The target is a DUF1805 domain-containing protein from an unclassified member of Candidatus Omnitrophota, and the sequence used here may be just one domain of it. The site combines a stretch of β-strand near the N-terminus with a neighbouring helix.

Target sequence: MFVYRRIKVGEKELDAFRIKLASKSLIVIVGNKGYIMCGYLDMAVADKFKDVAVRVSGVDTISQVLRAKVESCSKNAHRLGIYKGQPITEVIEIIG

The binder is a nanobody (VHH) of 119 residues, numbered sequentially along the chain rather than by an antibody scheme.

Starting design: EVQLLESGGGLVQPGGSLRLSCAASGRDLSDADLAWFRQAPGKERELVSEILSSGRTSYADSVKGRFTISRDNSKNTLYLQMNSLKPEDTAVYYCNAFAFDRDYDTEYWGQGTLVTVSS

Nothing here was measured: structures and outcomes alike are computed predictions.

In the starting model, the binder's CDR3 runs along target R5 to K8, with binder D105 and E107 making backbone hydrogen bonds to that strand. Binder F98 lies between strand and helix, while binder D33, A35, F37, E50 and N96 face the helix around target S63, Q64 and R67. Each design is built from and compared with the best so far, called the parent.

The L52D change in CDR2 is predicted to hurt binding badly. Binder L52 only grazes target T61, S63, Q64 and R67, yet with aspartate the nanobody can no longer be placed reliably. Such light contacts do not explain so large a loss, though a new negative charge near binder D33 and E50 may be unfavorable.

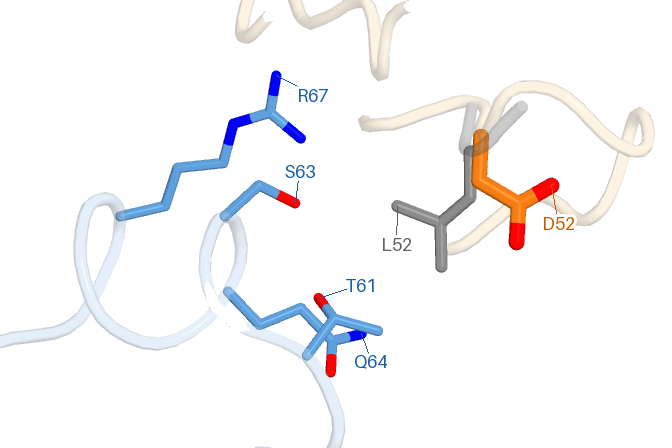
L52D laid onto the parent's pose, with the old side chain in gray, the new one in orange and target T61, S63, Q64 and R67 in blue. The close-ups each come from a single predicted structure, whose polar contacts are dashed; the description keeps to bonds found in a majority of the models.

D105Y, in the binder's CDR3, greatly weakens modelled binding. The aspartate lies against target R5 and forms a salt bridge with it, while its backbone pairs with target R6 and K8. Tyrosine gives no dependable pose. It removes the charge and adds bulk, and either could be responsible.

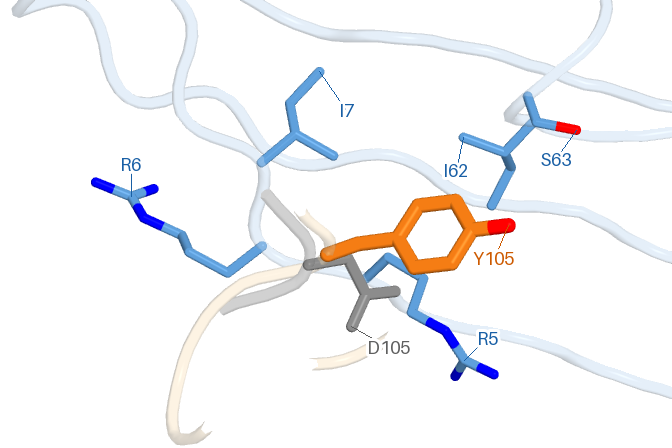
D105Y beside target R5, R6, I7, I62 and S63.

When F98I is introduced into the parent, predicted binding is much weakened. In CDR3, the phenylalanine touches target I7 on the strand and I62, S63 and L66 on the helix. With isoleucine, the binding mode becomes uncertain. Hydrophobicity alone seems insufficient: a shorter, branched side chain probably cannot span this patch as the ring does.

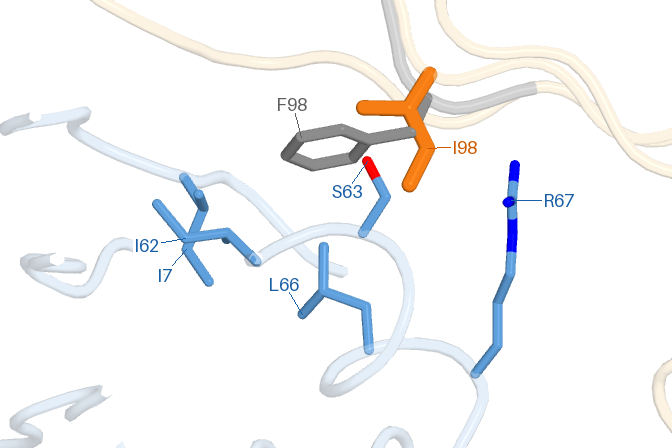
F98I among target I7, I62, S63, L66 and R67.

With S58N/Y104I, the computed affinity rises, and this design becomes the parent. In CDR2, S58 has no lasting contact, whereas N58 brushes target Q64. In CDR3, I104 keeps the tyrosine's packing against target R6, I7, K8 and E13 but gives up its hydrogen bond to E13, which therefore appears dispensable. Elsewhere, binder L47 now rests on target R67, and binder E107 on target V9. The gain cannot be assigned to either mutation alone.

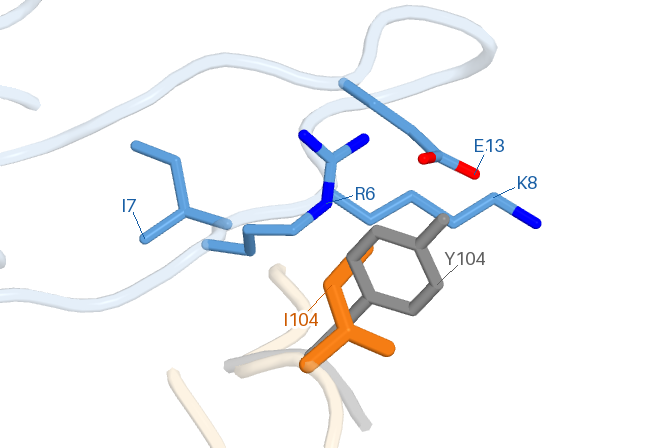
Y104I against target R6, I7, K8 and E13.

In short, R102I/I104Y/T106V is predicted to be far worse. In the parent's CDR3, R102 skims target R5, I104 lies along the target strand, and T106 rests against target K8. The variant has no trustworthy pose. Since the starting design accommodates Y104, the other mutations or the combination may be at fault.

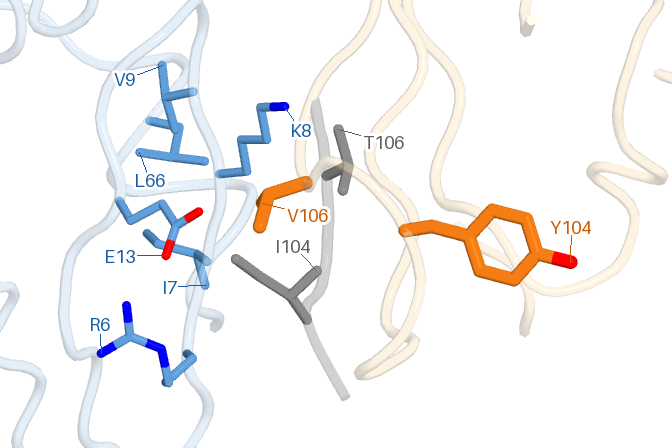
I104Y and T106V laid onto the parent's pose, with target R6 to V9, E13 and L66.

The sequence containing A35Q/D105N is expected to bind much more loosely. The small A35 of CDR1 sits against target R67, and binder D105 pairs with target R5; after mutation, no convincing complex emerges. Glutamine may crowd R67, and asparagine keeps the shape of aspartate without its charge, but the two effects cannot be separated.

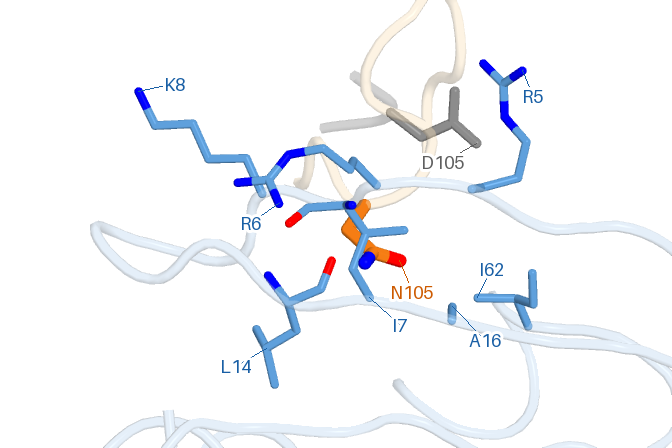
D105N laid onto the parent's pose, near target R5 to K8 and I62.

The N96W/D105Y change in CDR3 sharply reduces predicted binding. Binder N96 hydrogen-bonds to target R67, whereas tryptophan lies against L66 and R67 without that bond. Binder Y105 keeps the backbone pairing and touches target R5 and I7, but has no salt bridge. Although binder E50 gains packing with R67, binder D33 and A35 lose their contacts with it, and binder F98 loses target I62. The larger side chains appear to add surface contact at the expense of polar bonds and the surrounding fit.

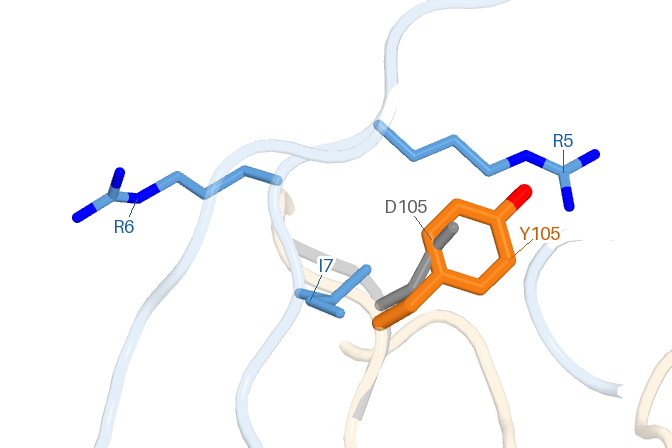
D105Y next to target R5, R6 and I7.

L52K/F98S/T106K, spanning CDR2 and CDR3, severely weakens modelled binding. The binder's position becomes uncertain, so only the old contacts can guide us. Serine removes the ring that bridges strand and helix, a likely cost given F98I. The lysines may add repulsion, since binder position 52 is near target R67 and position 106 touches target K8.

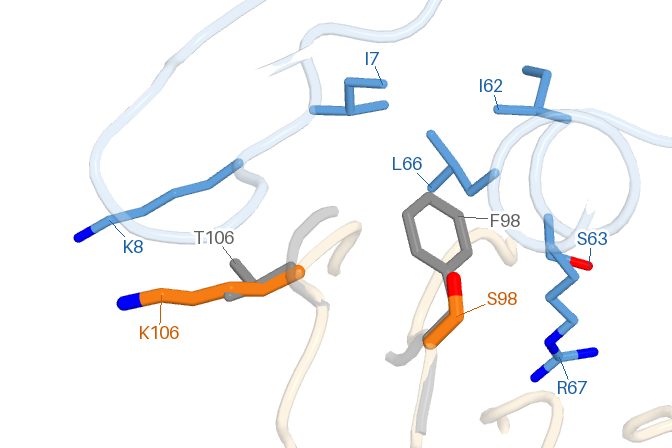
F98S and T106K laid onto the parent's pose, with target I7, K8, I62, S63, L66 and R67.

When D101F/I104F is introduced into the parent, predicted binding is greatly weakened. In CDR3, D101 makes a hydrogen bond to target R5 involving the backbone, and I104 fits against target R6 to K8 and E13. With both phenylalanines, no reliable pose is found. The rings may disturb the loop, or the loss of an acid near R5 may matter.

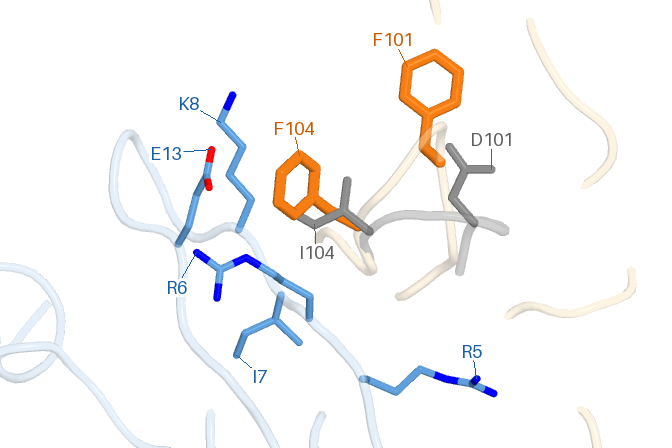
I104F and D101F with target R5 to K8 and E13.

With D101E/D105E, the computed affinity falls steeply. Both binder aspartates engage target R5 in the parent, and the glutamate version cannot be placed with confidence. Charge is conserved and each side chain grows by just one methylene, which suggests that geometry matters at one or both positions.

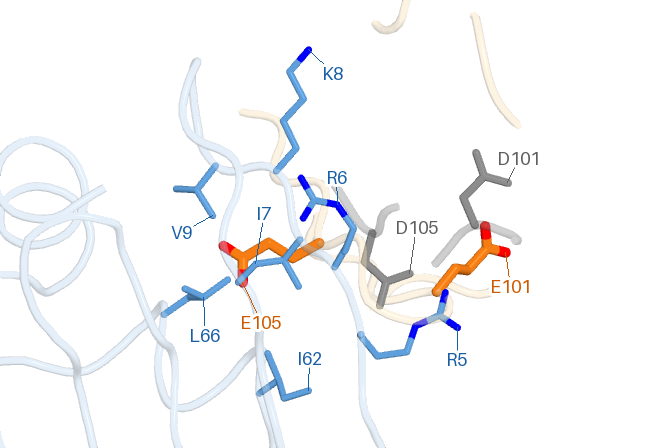
D105E and D101E laid onto the parent's pose, with target R5 to V9, I62 and L66.

In a word, the prediction for E107M is better. This CDR3 position keeps its backbone hydrogen bond with target K8 and its packing against V9, and methionine also reaches target L66. A flexible, nonpolar side chain plausibly suits that valine and leucine better than a carboxylate does. Binder L47 loses its contact with target R67, but the design still becomes the parent.

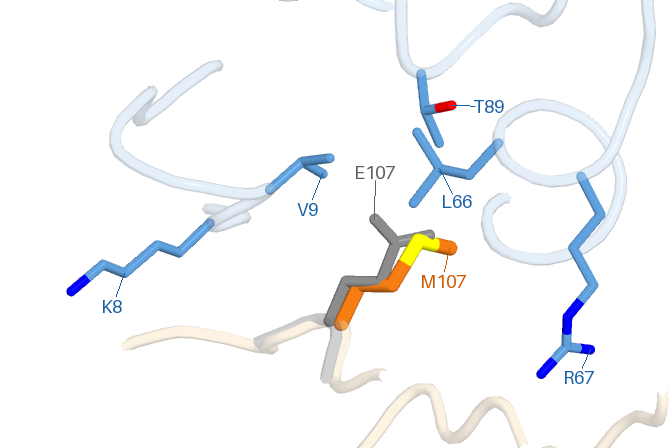
E107M with target K8, V9, L66, R67 and T89.

The sequence containing D28S is expected to bind about as tightly as the parent. Neither aspartate nor serine at this CDR1 position makes a persistent contact with the target, which fits the lack of effect. The parent is retained.

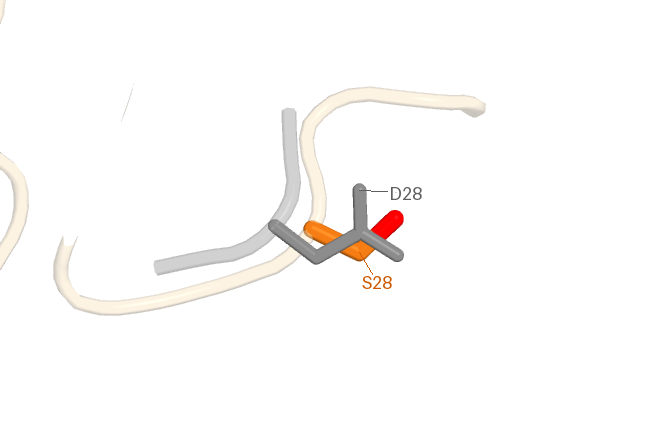
D28S, with no target residue close enough to be drawn.

The D105S change hurts predicted binding. Serine preserves the backbone pairing with target R6 and K8 and touches R5, but offers it a hydrogen bond in place of the salt bridge. Binder F100 gains contact with R5, while binder D101 loses its bond to it. Since even a small polar replacement falls short, the negative charge probably contributes.

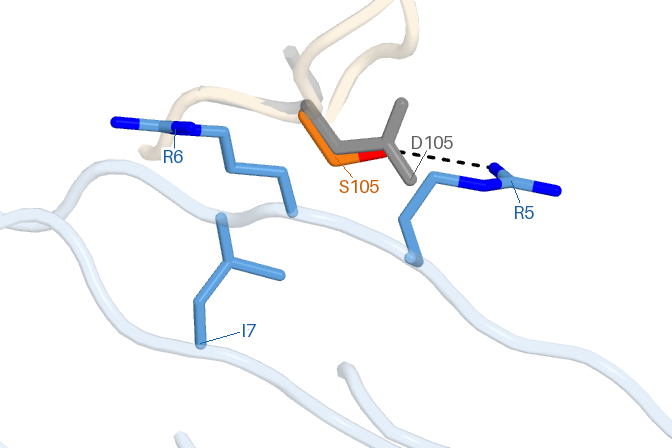
D105S beside target R5, R6 and I7.

L52V, in the binder's CDR2, weakens modelled binding. In the current parent, leucine rests against target Q64, whereas valine keeps no regular contact. Valine is also hydrophobic but is one carbon shorter, so the likely problem is reach.

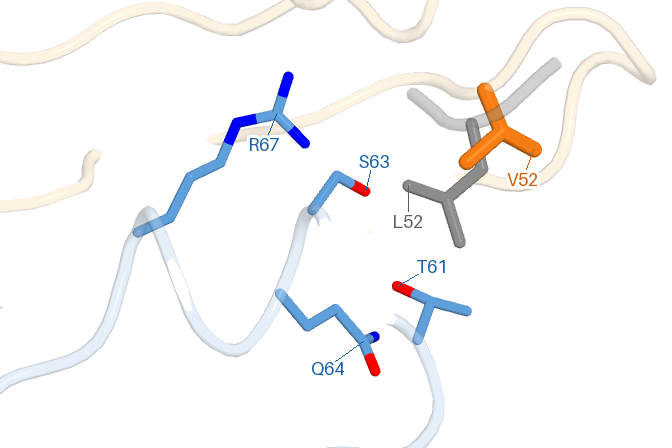
L52V near target T61, S63, Q64 and R67.

When R56S is introduced into the parent, predicted binding is essentially unchanged. This CDR2 arginine only brushes target D60, T61 and Q64, and serine makes no lasting contact. Being near an acidic residue apparently earns the arginine little. The parent stays as it is.

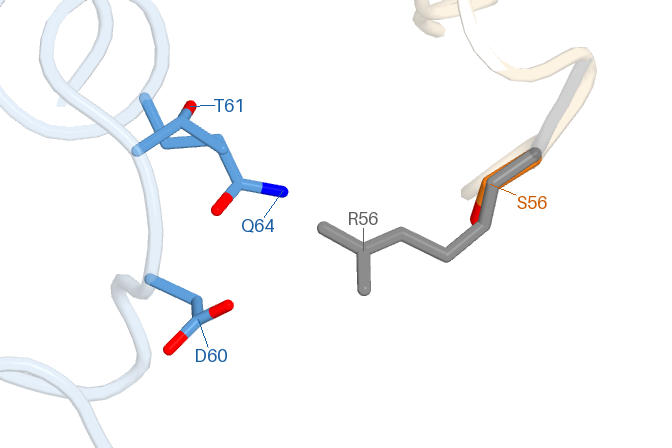
R56S near target D60, T61 and Q64.

With D101Y, the computed affinity falls. The backbone hydrogen bond between binder D101 and target R5 disappears, and tyrosine finds no stable contact to replace it. The short, acidic side chain may help hold this part of CDR3 beside the arginine.

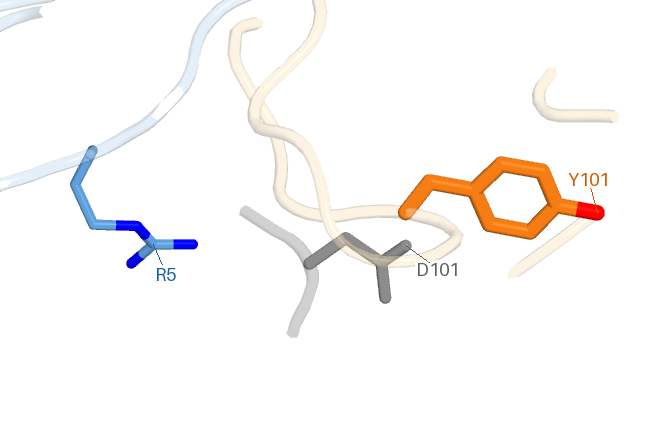
D101Y with target R5.

Put briefly, D33A/D105Y/M107Y is predicted to be much worse. In the parent, D33 of CDR1 hydrogen-bonds to target S63 and has a backbone bond with R67, binder D105 pairs with target R5, and binder M107 covers target V9 and L66. The variant yields no credible pose. D105Y was very damaging alone in the starting design, so we learn little about the other two mutations.

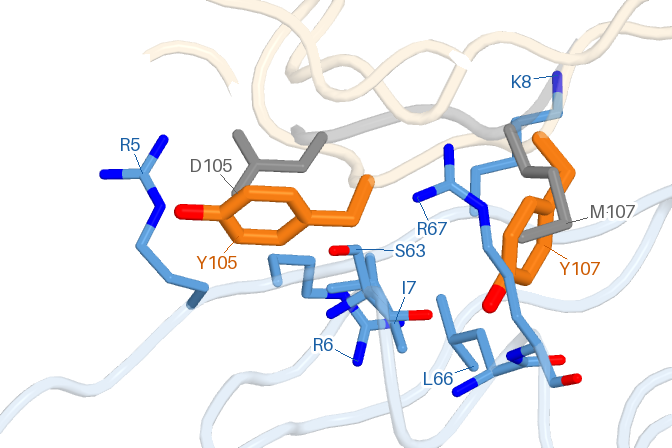
D105Y and M107Y laid onto the parent's pose, with target R5 to K8, S63, L66 and R67.

The sequence containing D28S/R56S/A97E is expected to bind more tightly, and all three mutations are kept. Binder position 28 still has no lasting contact, position 56 loses its faint ones, and position 97 in CDR3 only grazes target R67 as either alanine or glutamate. D28S and R56S were each neutral on this parent, which points to A97E or to the combination. Attraction between the glutamate and R67 is conceivable, but no salt bridge appears, and the contacts do not explain the gain.

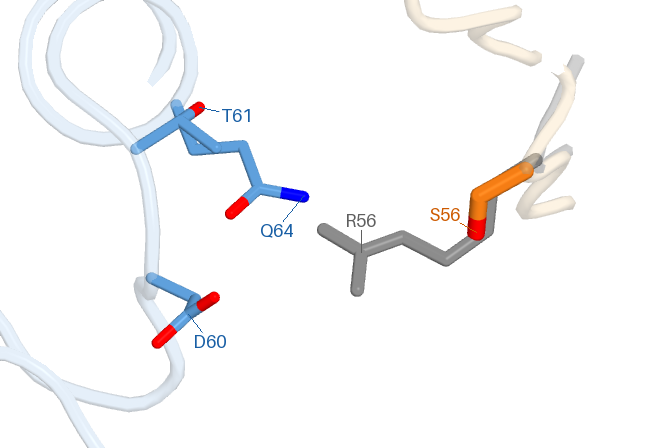
R56S with target D60, T61 and Q64.

The best design overall carries D28S/R56S/S58N/A97E/Y104I/E107M. It is predicted to bind far better than the starting design, and its interface is modelled with confidence.

Final design: EVQLLESGGGLVQPGGSLRLSCAASGRSLSDADLAWFRQAPGKERELVSEILSSGSTNYADSVKGRFTISRDNSKNTLYLQMNSLKPEDTAVYYCNEFAFDRDIDTMYWGQGTLVTVSS

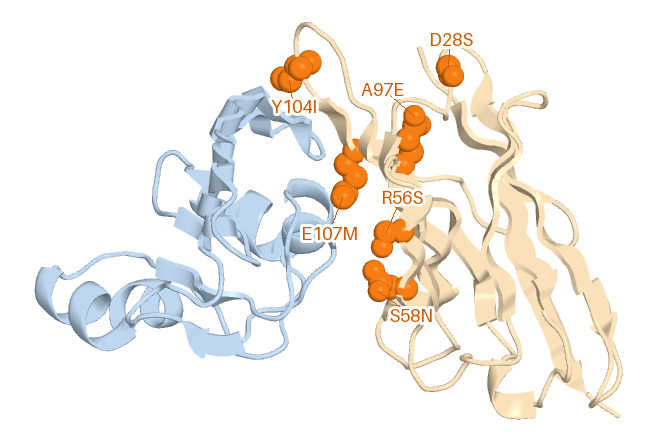
The whole final complex, with the target in pale blue, the binder in pale orange and the side chains that differ from the start as orange spheres.

Against this target, the predictions favor a CDR3 that pairs its backbone with target R6 and K8 while reaching across to the helix. In the binder, they favor phenylalanine at 98 for the patch formed by target I7, I62 and L66, aspartates at 101 and 105 beside target R5, and methionine at 107 over target V9 and L66. Isoleucine fits at binder position 104, although its benefit is seen only together with N58. On the helix side, the best design keeps binder D33, E50 and N96 as polar partners for target S63, Q64 and R67, with binder A35 and F37 against R67; none of these was tested alone.

The predictions argue against replacing binder L52 with a shorter or charged residue, removing the ring at 98, neutralizing the aspartate at 101 or 105, or lengthening both. Added bulk at binder positions 35 and 96 is suspect, though it was tried only alongside the loss of D105. Binder positions 28 and 56 accept serine with little predicted effect, and appear the safest places to vary.